Designing a small helical binder for a bacterial PIN domain

The target was a bacterial protein containing a PIN domain, a fold commonly found in ribonucleases. The site was a largely polar surface formed by short helical stretches and the loops beside them.

Target sequence: MRYLLDTHAILWWRQDDPRLPHRIDALLQSTENEILFSQVSLWEIAIKRSLGKLKLEGSLEEFVDGLRNEQGFVMLPLDVSHFTRLETLPYHHGDPFDRLLIAQAMEIGAIAVTDDAAWKKYRVKTRW

Starting binder sequence: SAIEELLRRLMEALEGGEDPEEVLRILEELEEVSPDDRKILIFARNAKMMIRRAVKRKDPEYLREDYEIVREDVKRL

This is the structural model for those sequences.
């Protein structure tokens, strides 16, 4: 199965935060699944760190390297098709980062790993 | 091969419900003998993280579930 993490899921998984259900933690670590994380989430993390609103040990480069090379997660780059889908995306969610993540999930047909109920208003399968 | 023997030992330990310290030791050996095998390295690292987190949380039901997941992942190697 192909899964796309929202930004909070990435952070909670990395931090071993108990707010991430064990079944989700296990899903992300099974080699059965292709786990994707978006450049949109990197952008959000970078902004929040620059504002002092998010603390992350080590550099962003180290964080990304761990996801990709230690855990085998796949980085999803931004593509023009994600933005064209965003242009027609209904405004059920106001957060620009989440809106673009939703557009990416819809475009590639990925299951979103998120506890945000607003995602259920879109044609995106979710898991939590 | 060393890899095949370690995977066999790993399956036996998982099926037998062995202590997680023994399972973790086998996974560490697997990494040591396969430094250039990306598929095995990712498997072993994810399996170790999953098991260590279950042990830290002191939840034997999660540990049992994790052993089942790891057994299924071995079959895909």
């Amino acid at each position: 199965m192909r899964y796309l993490l929202d930004t909070h899921a990435i952070l909670w998984w990395r931090q071993d935060d108990p707010r991430l259900p064990h079944r989700i933690d296990a899903l992300l670590q099974s080699t059965e699944n292709e786990i994707l994380f978006s450049q949109v989430s990197l952008w959000e993390i970078a902004i929040k760190r620059s504002l002092g609103k998010l603390k992350l040990e080590g550099s962003l480069e180290e964080f990304v390297d761990g996801l990709r090379n230690e855990q085998g997660f796949v980085m999803l780059p931004l593509d023009v098709s994600h933005f064209t889908r965003l242009e027609t995306l209904p405004y059920h969610h106001g957060d620009p980062f989440d809106r673009l993540l939703i557009a990416q999930a819809m475009e590639i047909g990925a299951i979103a790993v998120t506890d945000d109920a607003a995602w259920k208003k879109y044609r995106v399968k979710t898991r939590w | 091969s060393a890899i095949e023997e370690l995977l066999r030992r790993l399956m036996e330990a998982l099926e037998g419900g062995e202590d997680p310290e023994e399972v973790l030791r086998i996974l560490e050996e697997l990494e040591e003998v396969s430094p250039d095998d990306r598929k095995i390295l990712i498997f072993a690292r994810n399996a170790k993280m999953m098991i260590r987190r279950a042990v830290k949380r002191k939840d034997p039901e999660y540990l049992r579930e994790d052993y089942e997941i790891v057994r299924e992942d071995v079959k895909r190697l």

The 77-residue binder met the target through two helices. Its third helix ran from target residues R68 to G72, past Q29 and W13, to D16 and D25, while its fourth lay along target H22 and S30 to E32. Nothing was measured experimentally: all structures and effects on binding were computational predictions. Each candidate was made from the best design so far and compared with it.

The first candidate carried I42Q in the third helix, where the isoleucine packed against target G72. The replacement was predicted to be strongly deleterious, and no reliable binding pose emerged. Glycine leaves its backbone exposed to close packing, which a nonpolar side chain probably supplied better than a flexible amide.

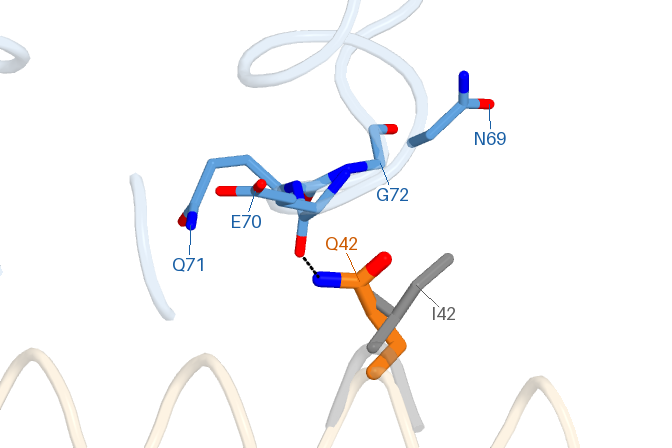
Binder replacement I42Q near target Q71 and G72, with the old side chain in gray, the new one in orange and target residues in blue. In every panel, a dashed line is a polar contact in that particular model; the description keeps to bonds found in a majority of the models.

In the fourth helix, D66E lengthened an aspartate that hydrogen-bonded to target H22. This too was predicted to be highly deleterious, leaving the binder's placement uncertain. The charge was unchanged, so the extra methylene may have pushed the carboxylate somewhere it fitted poorly.

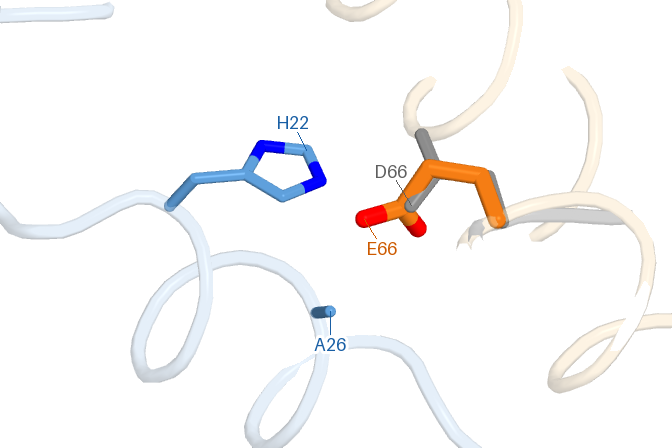
D66E laid onto the earlier design's pose, beside target H22 and A26.

D66S exchanged the same aspartate, the partner of target H22, for serine. The change was predicted to be beneficial, and this candidate became the best design so far. The serine made no consistent target contact, but binder Y62 gained packing and a hydrogen bond with target D25, and binder M50 gained a backbone hydrogen bond with target Q29. A small, uncharged residue may have let the neighboring side chains settle more closely.

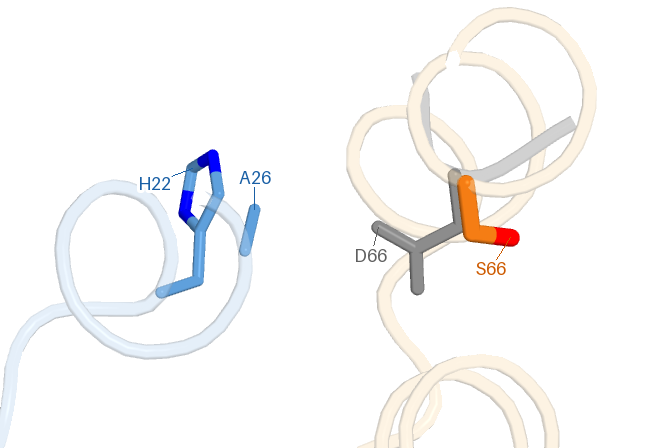
D66S beside target H22 and A26.

The next candidate combined M50V, D59N and I69V. Binder M50 packed against target A26 and Q29, besides its hydrogen bond to the latter. Binder D59, in a loop, only grazed target H22, and binder I69, in the fourth helix, rested on target S30. Together the replacements were predicted to be strongly beneficial, and all three were carried forward.

Binder V50 now packed against target W13, D25 and Q29, binder V69 touched target A26, Q29 and S30, and binder N59 remained peripheral. Elsewhere, binder R57 gained a salt bridge to target D25 and packing on P18, and binder I42 reached target Q71. Binder M49 lost contact with target Q29, as did binder Y62 with target A26. The two smaller side chains may have allowed a closer approach, although no single replacement could be credited.

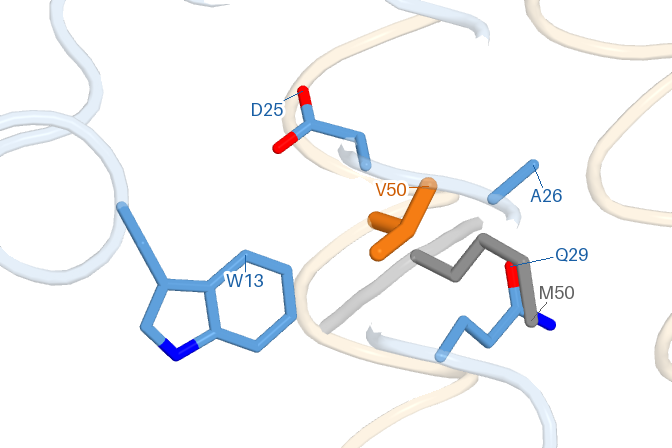
M50V among target W13, D25, A26 and Q29.

N46A removed a third-helix amide that packed against target Q29 and Q71 and hydrogen-bonded to the Q71 backbone. The predicted effect was severely deleterious, with no dependable model of the complex. Alanine has no side-chain group for that bond and fills less space, so the asparagine's close polar fit probably mattered.

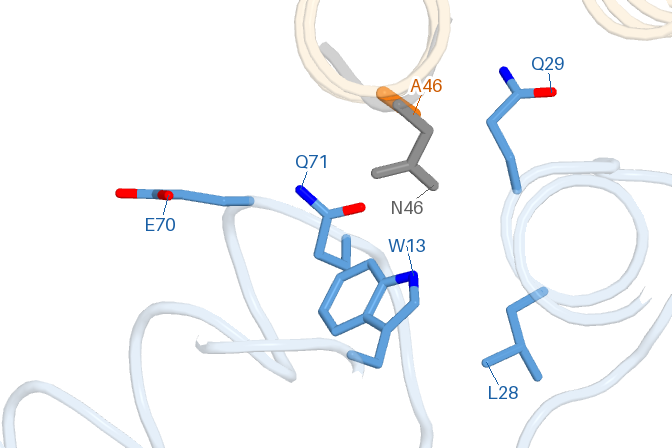
N46A near target L28, Q29 and Q71.

V50L added one carbon to the valine nestled against target W13, D25 and Q29. It was predicted to be deleterious, and valine was retained. Leucine touched target D25, A26 and Q29 but no longer W13. Although a few contacts appeared elsewhere, binder R57 and Y62 lost their polar interactions with target D25, and binder I42 left target Q71. Like the original methionine, leucine may have been too long for the closest fit.

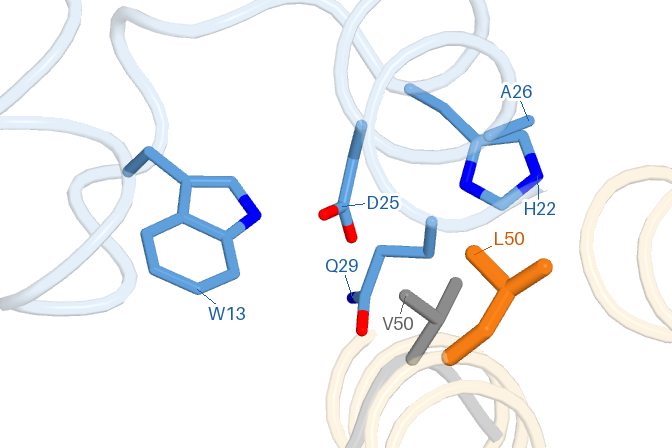
V50L among target W13, D25, A26 and Q29.

Another candidate joined A47Q, R53N and D73Q. Binder A47 scarcely reached target Q29. Binder R53, in the third helix, formed salt bridges with target D16 and D25 and a hydrogen bond to the W13 backbone, while binder D73, in the fourth, packed on target S30 and T31 and hydrogen-bonded to T31. The combination was predicted to be strongly deleterious, and the binder could not be placed with confidence. Losing the arginine's charge and reach was a plausible cause, but the other replacements could have contributed.

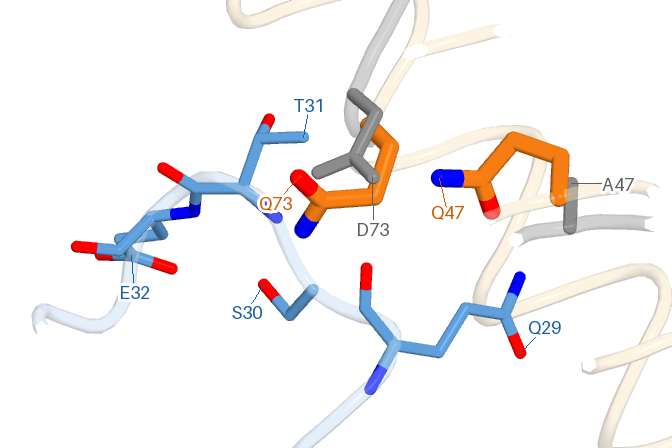
D73Q and A47Q laid onto the earlier design's pose, near target Q29, S30, T31 and E32.

S66D restored the original aspartate. By this stage binder S66 was making hydrogen bonds with target Q29, one involving backbone. The reversion was predicted to be very deleterious and gave no convincing pose. Taken with the earlier replacements here, it suggested that the position suited a small neutral hydroxyl better than a carboxylate.

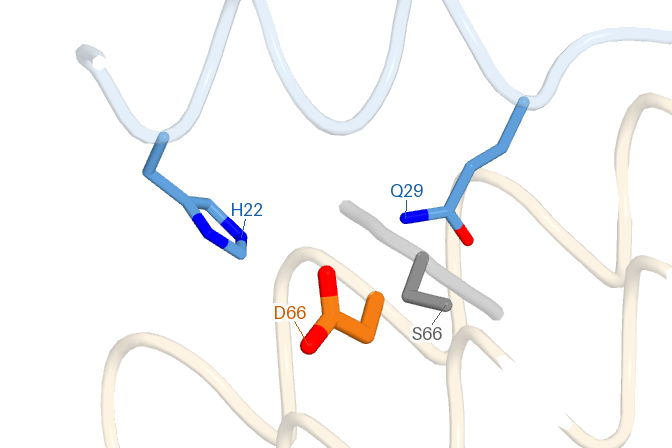
S66D beside target H22 and Q29.

I42Q was then tried in the current background, where the isoleucine packed on both target Q71 and G72. Once more it was predicted to be strongly deleterious, with the pose unresolved. The changes elsewhere had apparently not relieved the need for nonpolar packing here.

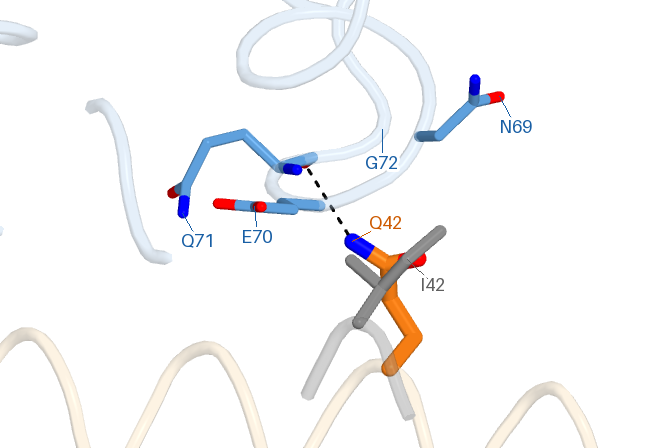
I42Q near target E70, Q71 and G72.

I42W put a large aromatic ring in place of that isoleucine against target Q71 and G72. This was also predicted to be highly deleterious, and no trustworthy complex resulted. Hydrophobicity alone was evidently insufficient, and the compact, branched shape of isoleucine probably counted as well.

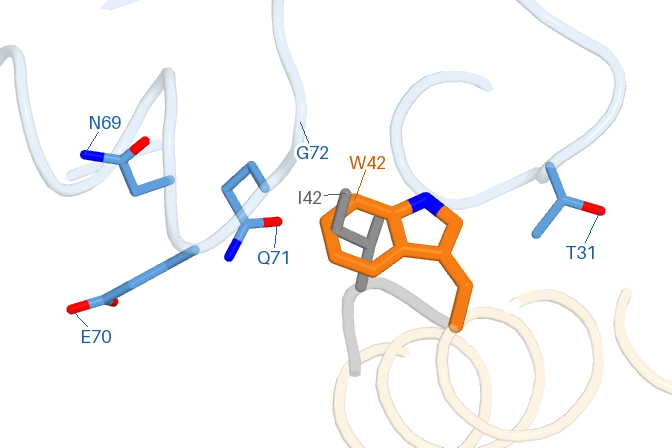
I42W near target T31, Q71 and G72.

Y62A trimmed a fourth-helix tyrosine that packed against target H22 and D25 and hydrogen-bonded to D25. The replacement was predicted to be beneficial, making this candidate the best design so far. Alanine kept only the packing on target H22, so the contacts did not explain the gain. The ring may have crowded the edge of the interface, at a cost its hydrogen bond did not repay.

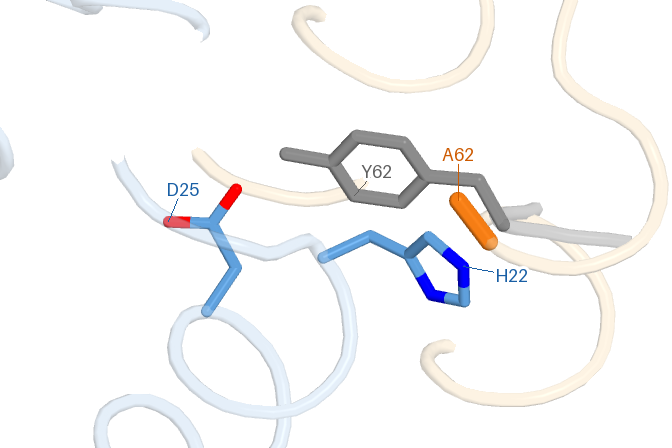
Y62A beside target H22 and D25.

R57L replaced a third-helix arginine that formed salt bridges with target D16 and D25 and packed on P18. A strongly deleterious effect was predicted, and the binding pose became uncertain. Leucine could offer a nonpolar surface to the proline but could not pair with either carboxylate, which probably accounted for the loss.

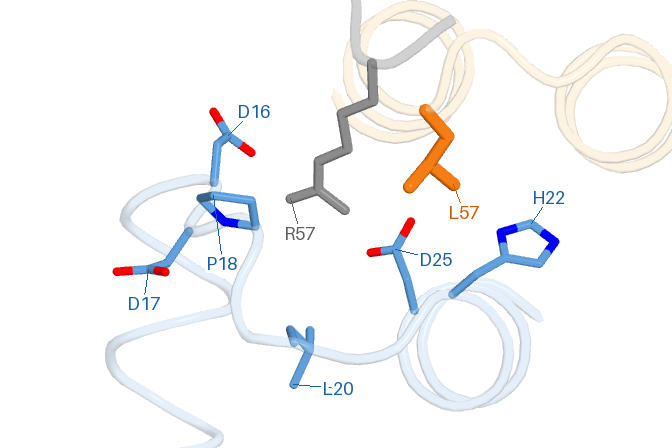
R57L near target D16, P18 and D25.

R53E reversed the charge one helical turn earlier, where the arginine bridged target D16 and D25, packed on W13 and D16, and hydrogen-bonded to the W13 backbone. It was predicted to be severely deleterious, yielding no credible pose. Glutamate would be expected to repel both aspartates and could not donate the hydrogen bond. This single replacement supported the view that the acidic patch needed a long, positive partner.

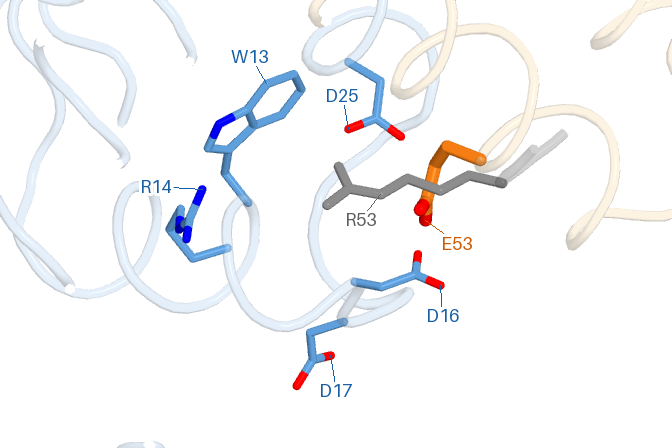
R53E laid onto the earlier design's pose, near target W13, D16 and D25.

R45P, S66E and V69A were introduced together. Binder R45, in the third helix, packed on target E70, binder S66 hydrogen-bonded to target Q29, and binder V69 lay against target A26, Q29 and S30. The set was predicted to be strongly deleterious, and no well-defined complex was obtained. Proline tends to disrupt helices, glutamate had already fared poorly at position 66, and alanine offers less packing surface, but their effects could not be separated.

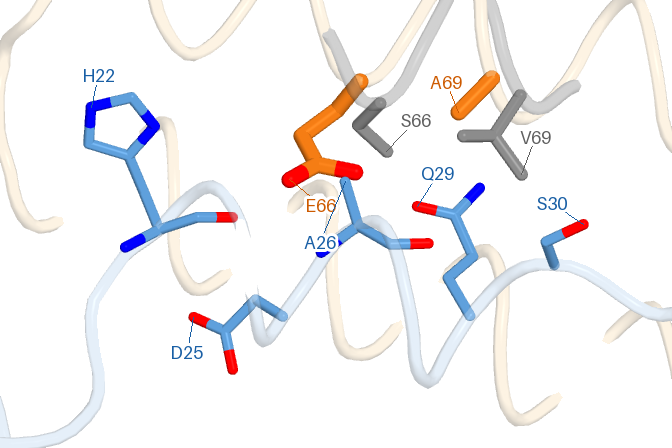
V69A and S66E laid onto the earlier design's pose, near target H22, A26, Q29 and S30.

A further candidate carried R38G, F43W and A47I, all in the third helix. Binder R38 hydrogen-bonded to the backbone of target R68, whereas binder F43 and A47 only brushed target T31 and Q29, respectively. These replacements were predicted to be very deleterious overall. The glycine made no lasting contact, although the tryptophan packed on target T31, the isoleucine packed on target Q29, and new hydrogen bonds appeared to target E70 and S30. A lost anchor, a helix loosened by glycine or crowding by the larger residues could each have outweighed those additions.

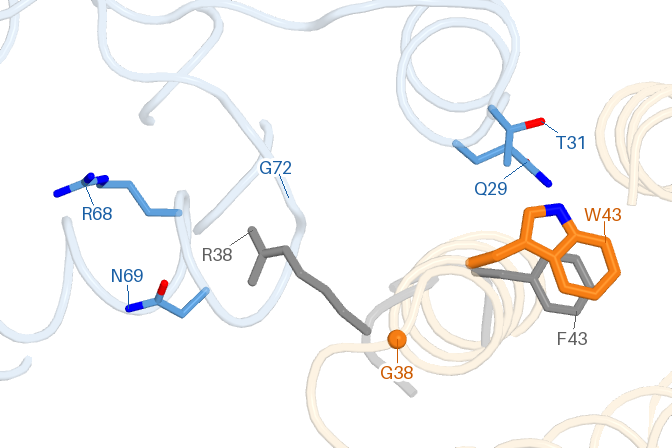
R38G and F43W near target Q29, T31 and R68.

N46R placed a long, charged side chain where asparagine fitted against target Q29 and Q71 and bonded to the Q71 backbone. It was predicted to be strongly deleterious. Yet the arginine packed on target W13, Q29, Q71 and F73 and hydrogen-bonded to the backbones of target L28, S30 and Q71. Binder R57 shifted toward target L20 and H22 and lost its salt bridge to D16, while binder S66 lost a hydrogen bond to target Q29. Accommodating the arginine may have disturbed the wider interface, so a richer set of local contacts was a poor guide.

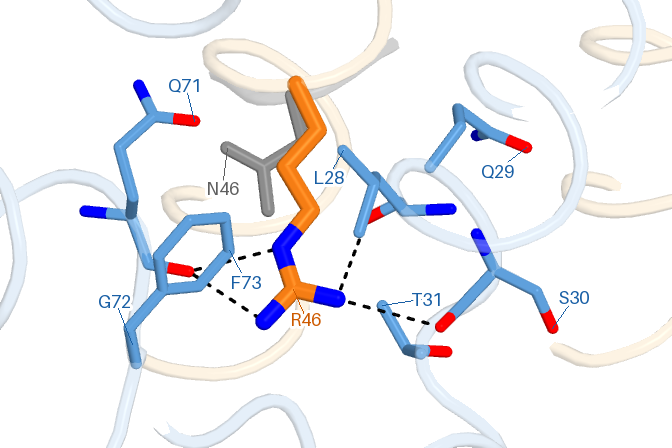
N46R among target L28, Q29, S30, Q71 and F73.

The next combination was A47N, R53P and R76H. Binder A47 lay at the fringe of target Q29, binder R53 engaged target W13, D16 and D25, and binder R76, at the end of the fourth helix, formed a salt bridge with target E32. The predicted effect was highly deleterious, with no secure placement of the binder. Proline at position 53 removed the arginine's interactions and probably strained the helix, though its share of the loss was not isolated.

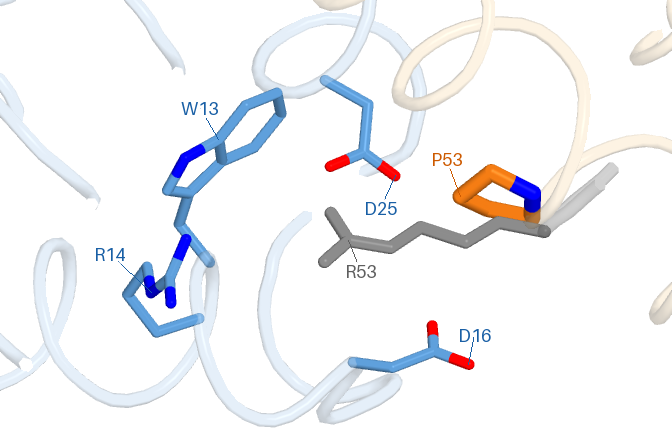
R53P laid onto the earlier design's pose, near target W13, D16 and D25.

M49K exchanged a third-helix methionine that packed on target W13 for lysine. The replacement was predicted to be essentially neutral and was not carried forward. Lysine still packed on the tryptophan, and binder R45 gained a hydrogen bond to the backbone of target N69. The lysine's aliphatic stem probably substituted for methionine while its charge remained accessible to solvent.

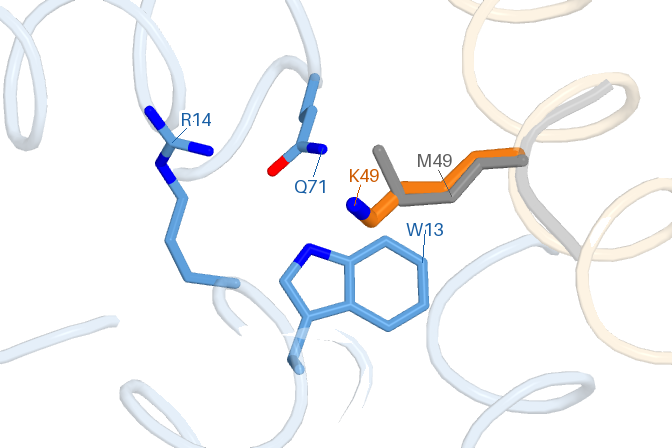
M49K near target W13, R14 and Q71.

E65R reversed the charge of a fourth-helix glutamate that hydrogen-bonded to target H22. It was predicted to be strongly deleterious, and the model no longer settled on a reliable pose. Arginine could not accept a hydrogen bond from the histidine and may also have been repelled by nearby target R23.

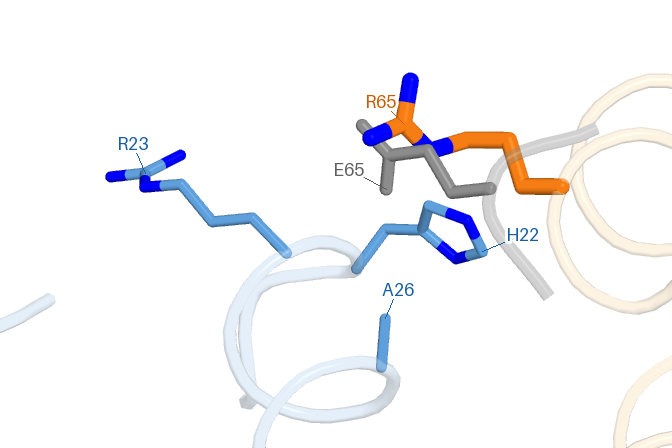
E65R near target H22, R23 and A26.

The best design overall was the Y62A candidate, which carried M50V, D59N, Y62A, D66S and I69V. Its interface was modelled with confidence, and together these replacements were predicted to be strongly beneficial relative to the start.

Final binder sequence: SAIEELLRRLMEALEGGEDPEEVLRILEELEEVSPDDRKILIFARNAKMVIRRAVKRKNPEALRESYEVVREDVKRL

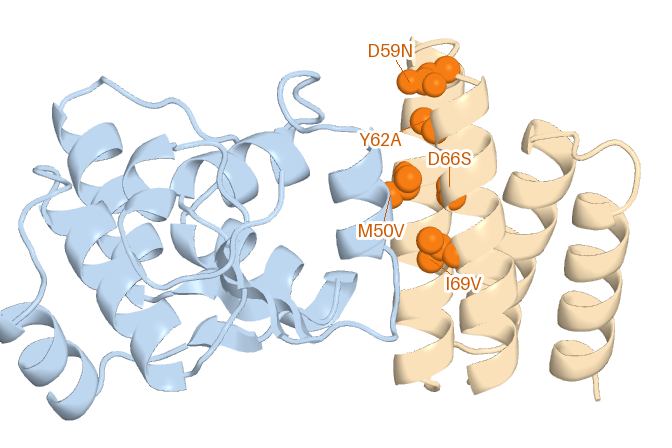
The final complex, with the target in pale blue, the binder in pale orange and the side chains that differ from the start as orange spheres.

For this target, the predictions favored a binder with long, positive side chains at positions 53 and 57, facing target D16 and D25. They favored asparagine at binder position 46 to meet the target Q71 backbone, isoleucine at 42 against target Q71 and G72, and glutamate at 65 beside target H22. Between these anchors, small binder residues were preferred: valine at 50, alanine at 62 and serine at 66, with valine at 69 supported only as part of a combination. Position 49 accepted either methionine or lysine against target W13. Binder R38, R45, D73 and R76 also made contacts, but none was tested alone.

The predictions argued against acidic residues at binder positions 53 and 66, leucine at 50 or 57, arginine at 65, and the tested departures from the size and polarity of binder I42 and N46. Every combination that put proline or glycine into the third helix also fared poorly. Overall, they favored complementary charges and a close fit of compact side chains over added bulk or additional contacts.